The nanobody covers a largely hydrophobic helical face, an adjoining strand and some charged loops on its target, a resolvase/invertase-type recombinase catalytic domain-containing protein from Gammaproteobacteria. All structures and binding outcomes here are computed predictions, with nothing measured experimentally.

Target: MKYGYARETGDHDLALQLSELEADGCQSVITENQKGFRELNGLMTRLDKGDSLVVWRIDKLADSLTELNGRVEELQKVGVNLCSVLEKFDSSKDSGITKAIISQLAELEK

Starting nanobody: QVQLQESGGGLVQAGGSLRLSCAASGTISSPLFSGWYRQAPGKERELVAGIIINGIALYADSVKSRFTISRDNAKNTVYLQMNSLKPEDTAVYYCAALRWSSPFNLYWGQGTQVTVSS

In silico complex, binder last:
């Protein structure tokens, strides 16, 4: 199943996120309107192997590269594909290059 | 305003080589990530090579050992050396550059056509 995740971050782009995720074919879109990742954490417990998690822009999934890498590792453990509309990341098609990029970027924050 | 300009595309015979260039204009600090993507007719755009600001290069399996990404910081230019080209490599090639922190920005070039004839 293809799930979208949209997060209000103060950039005033939530409506754009929802529109782009619908256009990308997301069957369900979860919205984060509160501080933190409560809705994302709930969604993560419902994801099954073979599902896709789609964000409009990769930074909507985390507030740091270290946090992003942690979420990418969690998705990989469950067998869920990560996709981003703007960056064109798609872990189902890239033989691990997206995961490797995010892991390397997270090392720069240490 | 930042603009990315690809060059170096063209028509080449199978087994040949091409070198793509992506020159950045305007005020762009060293991007955290620079990448080469390609889009073949009827297919989605896909990432084929990336280079991180620390110099680490990463490749999709389909191009590994045949393509090499590199960066010349003095010229603000990213390169893709494509060797042993196959007809399957025929696509529009796009460069992209990512700035993660404030402001978050992703920049795209307009694309350059690569056509590999058999």
């Amino acid at each position: 199943m293809k799930y979208g995740y949209a997060r209000e971050t103060g950039d005033h782009d939530l409506a754009l996120q929802l529109s782009e995720l619908e256009a990308d074919g997301c069957q369900s879109v979860i919205t984060e309107n509160q501080k933190g990742f409560r809705e994302l954490n709930g969604l993560m417990t419902r994801l099954d192997k073979g599902d896709s998690l789609v964000v409009w822009r990769i930074d909507k999934l985390a507030d740091s590269l270290t946090e992003l890498n942690g979420r990418v590792e969690e998705l990989q453990k469950v067998g869920v594909n990560l996709c981003s509309v703007l960056e064109k990341f798609d872990s189902s098609k890239d033989s691990g290059i997206t995961k490797a990029i995010i892991s390397q970027l997270a090392e720069l924050e240490k | 305003q930042v603009q990315l300009q690809e060059s170096g595309g063209g028509l080449v015979q199978a087994g040949g080589s091409l070198r793509l260039s992506c020159a950045a204009s305007g005020t762009i600090s060293s991007p955290l990530f620079s990448g080469w993507y390609r889009q073949a007719p009827g297919k989605e755009r896909e990432l084929v090579a990336g280079i991180i600001i620390n110099g680490i290069a990463l490749y999709a399996d389909s191009v590994k050992s045949r393509f090499t990404i590199s960066r010349d910081n003095a010229k603000n230019t990213v390169y893709l050396q494509m060797n042993s080209l196959k007809p399957e490599d025929t696509a529009v090639y796009y460069c992209a550059a990512l700035r993660w922190s404030s402001p978050f920005n992703l920049y795209w070039g307009q694309g350059t056509q690569v056509t590999v004839s058999s």

Numbering runs sequentially along each chain, not by an antibody scheme. CDR1 and CDR2 lie along the target helix from I97 to L108, CDR3 reaches the patch around target R57, I58 and D59, and the framework meets target E87 through K93.

## Round 1: L106T

L106, in CDR3, rests against target L86 and E87. Threonine here improves predicted binding, and this design becomes the parent. T106 hydrogen-bonds to target E87, while framework W108 gains a hydrogen bond to the backbone of target L86. A small polar side chain probably suits this charged edge better than leucine.

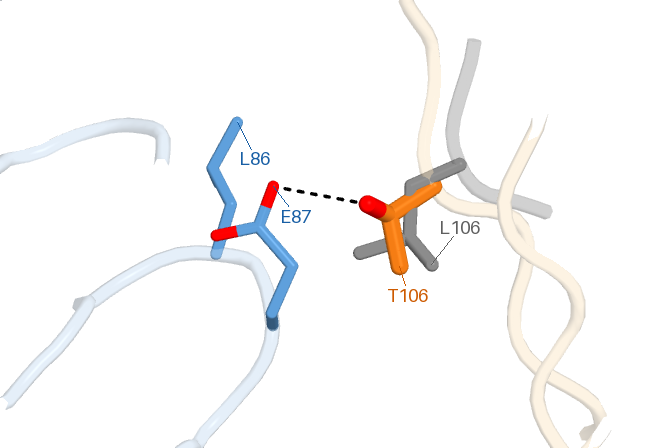
L106T beside target L86 and E87, with the old side chain gray, the new one orange and target residues blue. In every panel, a dashed line is a polar contact in that particular model; the text follows the consensus of the predictions, so the two can differ.

## Round 2: L58V/W100L

CDR2's L58 sits on target I97, A100 and I101, while CDR3's W100 spans target I58, D59, S64, L65 and L68. Shrinking both reduces predicted binding. V58 keeps the same partners, but L100 only grazes the target and T106 loses its hydrogen bond. Looser packing may be responsible, though neither change is tested alone.

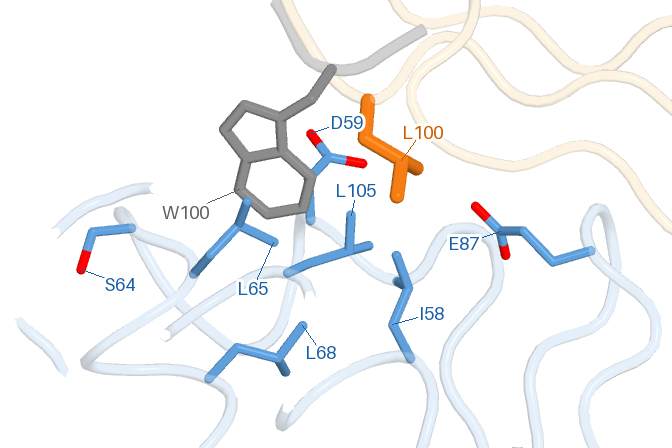
W100L among target I58, D59, S64, L65, L68, E87 and L105.

## Round 3: W100I/T106Y

Within CDR3, these changes replace the tryptophan covering the patch around target L65 and the threonine bonded to target E87. Predicted binding is reduced. I100 retains only target L65, and Y106 lies against target L86 and E87 without the hydrogen bond. Either loss could matter.

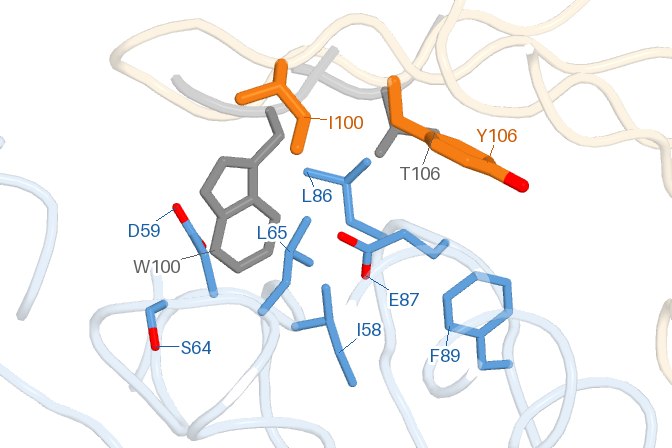
W100I/T106Y with target I58, D59, S64, L65, L86, E87 and F89.

## Round 4: L58Y/T106L

The binder's L58, on target I97, A100 and I101, becomes aromatic, and T106, bonded to target E87, reverts to leucine. The pair reduces predicted binding. Y58 loses target I97, and framework contacts with target F89 and S95 disappear. Undoing the first round's change could account for some or all of the decline.

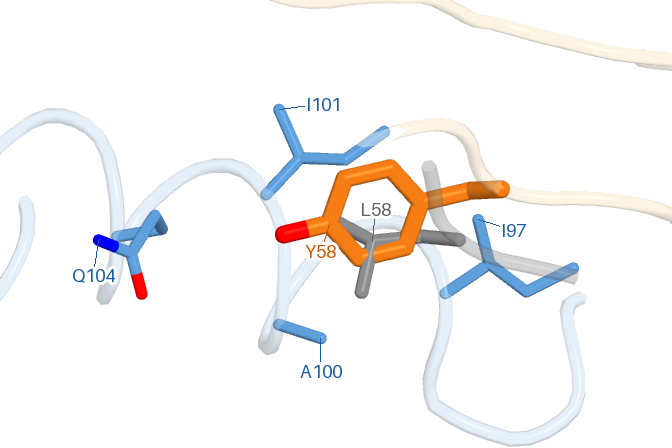
L58Y against target I97, A100, I101 and Q104.

## Round 5: L32Q/W100L

CDR1's L32 touches target L105 and L108, and CDR3's W100 covers the patch around target I58 and L65. Predicted binding improves, so both changes carry forward with T106. Q32 makes little contact, L100 settles on target L105, and the binder's F104 gains target L65 and a backbone hydrogen bond to target D59, although T106 loses its bond. Since W100L also appeared in round 2's setback, either L32Q supplies the gain or the leucine's effect depends on its companions.

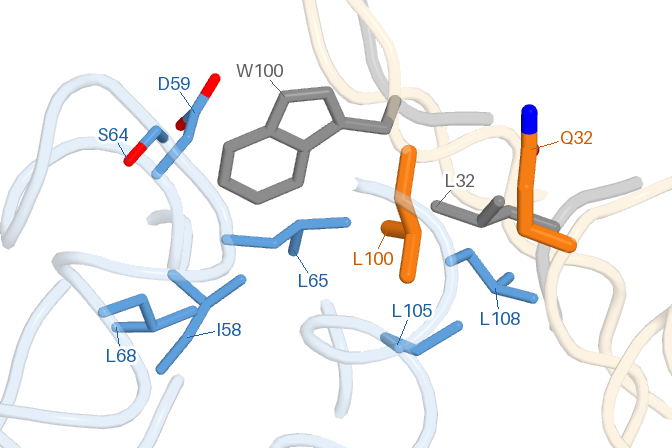
L32Q/W100L with target I58, D59, L65, L68, L105 and L108.

## Round 6: Y59F/F104Y/T106R

CDR3's F104 nestles against target R57, I58, D59 and L65. CDR2's Y59 merely brushes target I97, as T106 now does target L86 and E87. Changing all three sharply reduces predicted binding. The variant cannot be placed reliably on the target, so contacts offer no explanation.

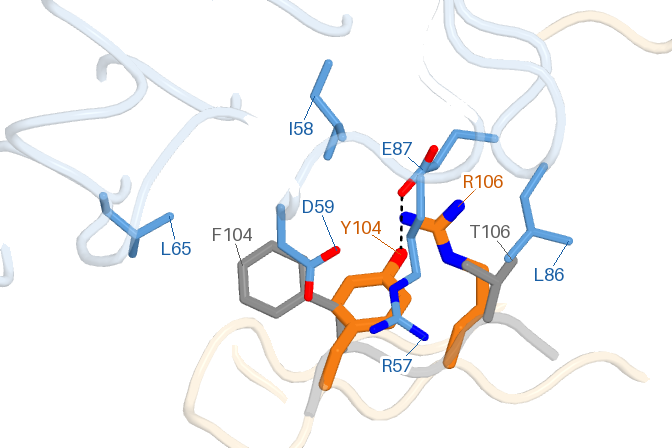
F104Y/T106R with target R57, I58, D59, L65, L86 and E87.

## Round 7: Q32I/Y59F

The binder's Q32 and Y59 only skim target L105 and I97, respectively. With both made more hydrophobic, predicted binding is reduced. I32 engages target L105 and L108, and F59 stays peripheral, but L100 loses target L105 and F104 its backbone hydrogen bond. A hydrophobic residue at 32 may compete with CDR3 for the helix, which would also fit round 5.

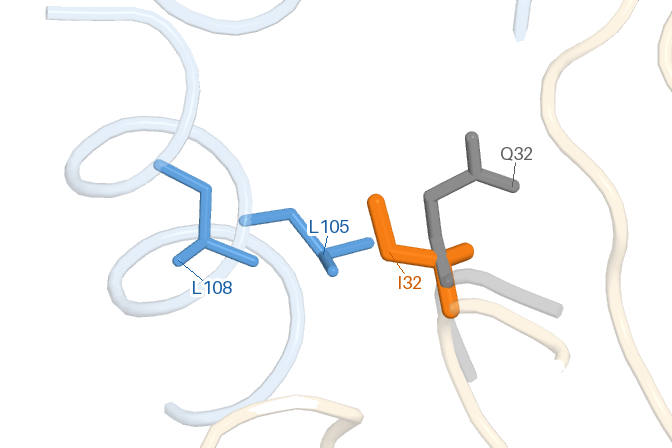
Q32I next to target L105 and L108.

## Round 8: I52G/L58V/P103S

In CDR2, I52 covers target I101, Q104 and L105, and L58 covers target I97, A100 and I101. CDR3's P103 leans on target R57. A large reduction in predicted binding follows. G52 makes only a backbone hydrogen bond to target Q104, V58 loses target I101, and S103 scarcely reaches the target. Stripping hydrophobic cover from the helix is a plausible cause, though losing proline may also loosen CDR3.

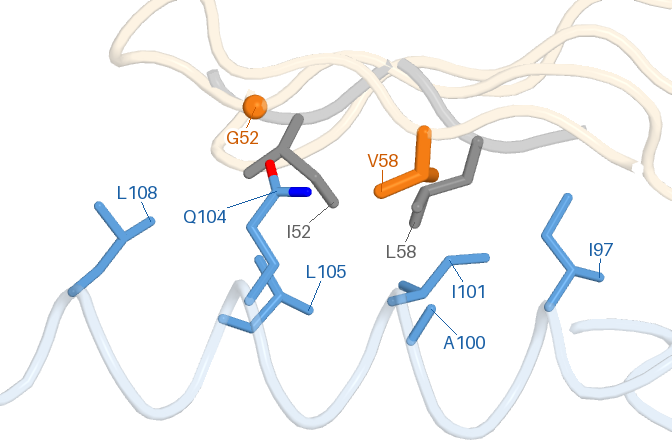
I52G/L58V along target I97, A100, I101, Q104, L105 and L108.

## Round 9: Y59D/L100F

The binder's Y59 lies at the fringe of target I97, and its L100 contacts target L105. This combination reduces predicted binding. D59 remains marginal, while F100 reaches target I58, L65, F89 and L105. However, CDR2 loses contacts with target L105 and L108, and F104 loses its backbone hydrogen bond, so the ring may gain its packing at its neighbours' expense. The new charge could also contribute.

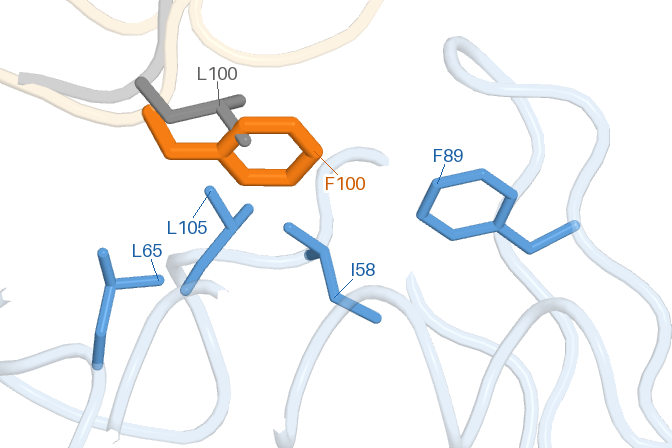
L100F amid target I58, L65, F89 and L105.

## Round 10: G50H/L58K/P103Y

CDR2's G50 is just within reach of target I97, L58 lies on target I97, A100 and I101, and P103 meets target R57. Predicted binding is greatly reduced. No trustworthy pose emerges, so crowding at the former glycine is only a guess.

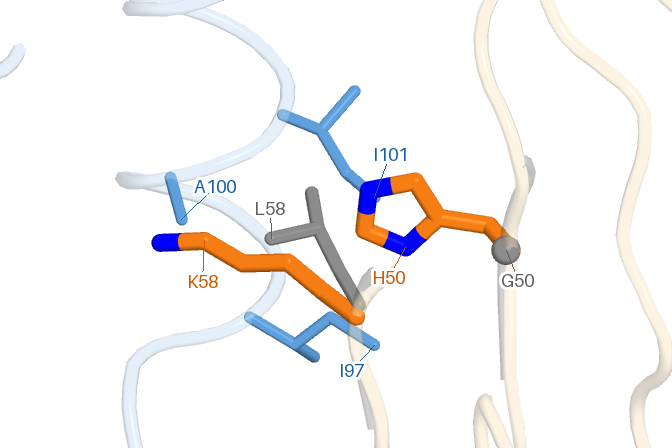
G50H/L58K, laid onto the parent's pose, with target I97, A100 and I101.

## Round 11: L58R

A single change puts a charge where the binder's L58 meets target I97, A100 and I101. Predicted binding is essentially unchanged, and the parent keeps leucine. R58 still contacts target I97 and A100, presumably through its aliphatic stem. This tolerance suggests that positive charge at 58 does not by itself explain round 10.

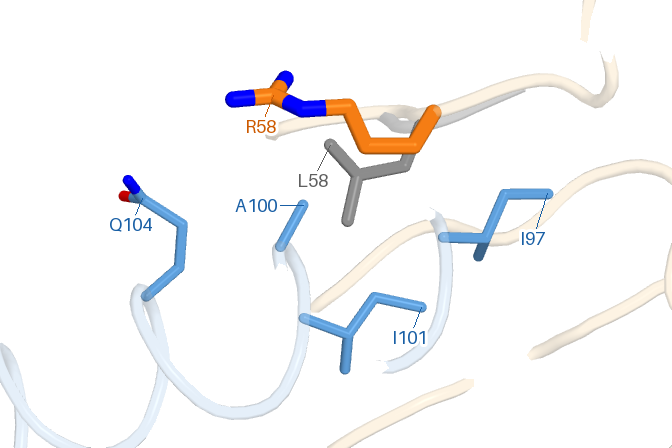
L58R over target I97, A100, I101 and Q104.

## Round 12: G50F/L100I

The binder's G50, close to target I97, gains a ring, while L100, on target L105, becomes beta-branched. The result is a steep reduction in predicted binding, with no dependable pose. Both variants with a bulky residue at 50 behave this way, hinting at limited room, although neither isolates that change.

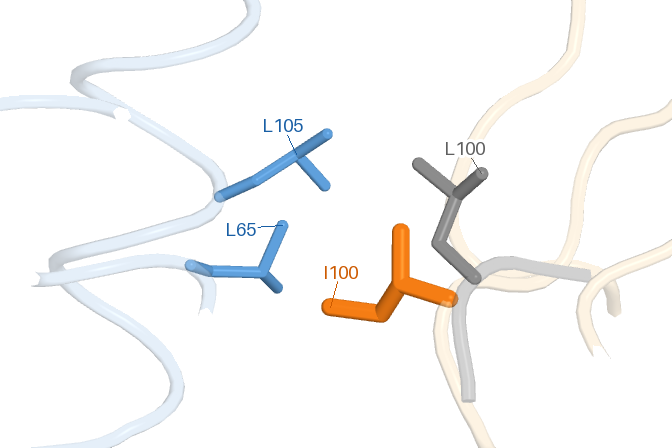
L100I, laid onto the parent's pose, near target L65 and L105.

## Round 13: I52F/F104M

The binder's I52 lies across target I101, Q104 and L105, and its F104 against target R57, I58, D59 and L65. Replacing both reduces predicted binding severely. F52 adds target L108, but nearby binder residues lose contacts with target F89, A100 and Q104. M104 gives up target L65 and the backbone hydrogen bond. Excess bulk at 52 and the missing ring at 104 are both plausible causes.

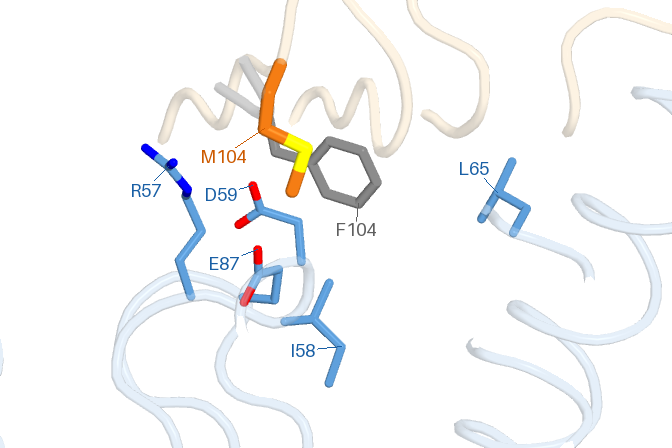
F104M with target R57, I58, D59, L65 and E87.

## Round 14: S30P/I52V/A57P

S30 in CDR1 and A57 in CDR2 have no persistent target contacts, whereas I52 touches target I101, Q104 and L105. Predicted binding is improved, and all three changes enter the parent. V52 keeps target Q104 and L105, and the binder's N54 gains a hydrogen bond to target Q104, although F104 loses its backbone bond and target L65. The prolines may stiffen the loops while valine lets CDR2 settle, but their contributions cannot be separated.

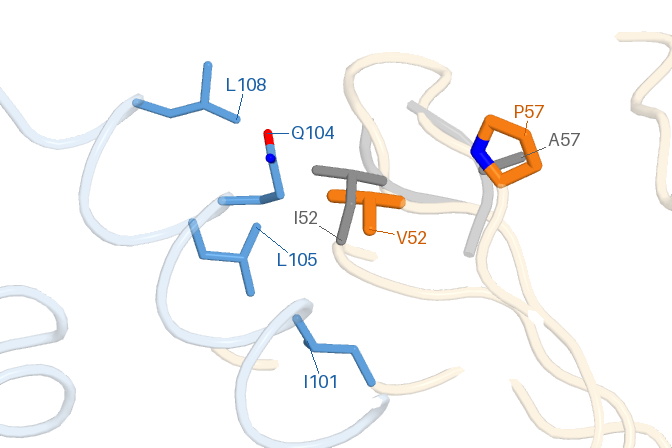
I52V/A57P with target I101, Q104, L105 and L108.

## Round 15: I56H/F104E

CDR2's I56 hardly reaches target Q104, while F104 sits against target R57, I58 and D59. Together the changes reduce predicted binding by a wide margin. H56 now contacts target Q104, but E104 finds no lasting partner. Glutamate probably cannot replace the ring's packing and may be repelled by target D59, though histidine could share the blame.

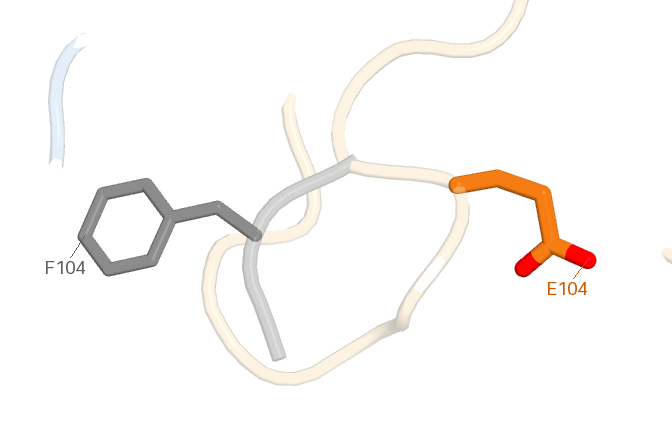
F104E, with the old binder laid onto the new pose and no target residue close enough to draw.

## Round 16: T106H

In this parent, T106 makes only glancing contact with target L86 and E87. Histidine reduces predicted binding. H106 touches target R57, L86 and E87 and hydrogen-bonds to the last, yet the binder's N54 loses its bond to target Q104 and framework R45 leaves target K88. Small size at 106 seems to matter more than the hydrogen bond.

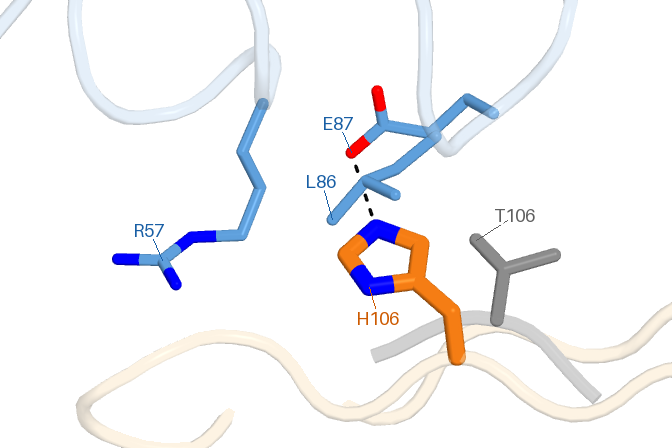
T106H beside target R57, L86 and E87.

## The final design

The best design comes from round 14 and carries S30P/L32Q/I52V/A57P/W100L/L106T. Its predicted binding is greatly improved over the start, and its interface is modelled with confidence.

Final nanobody: QVQLQESGGGLVQAGGSLRLSCAASGTISPPQFSGWYRQAPGKERELVAGIVINGIPLYADSVKSRFTISRDNAKNTVYLQMNSLKPEDTAVYYCAALRLSSPFNTYWGQGTQVTVSS

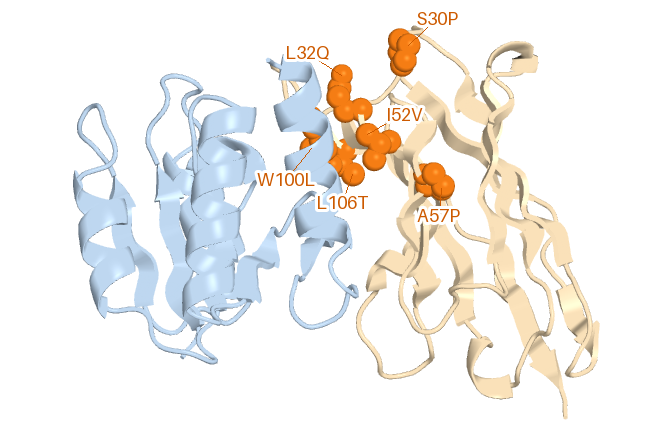
The final complex, with the target pale blue, the binder pale orange and side chains that differ from the start as orange spheres.

Against the target helix from I97 to L108, the predictions favor moderately sized aliphatic side chains: the binder's V52, L58 and L100, with arginine tolerated at 58. They also favor phenylalanine at 104 against target R57, I58 and D59, a small polar residue at 106, and glutamine at 32. Prolines at 30 and 57 may help from outside the interface. The binder's F33, Y37, L47 and N54 supply further contacts but were never varied.

The predictions disfavor large residues at 106. Less certainly, because these changes came in combinations, they disfavor bulk at 50, glycine or a ring at 52, a hydrophobic residue at 32, an aromatic at 100 and replacing F104. Above all, they caution against a larger side chain that wins local contacts while costing its neighbours theirs.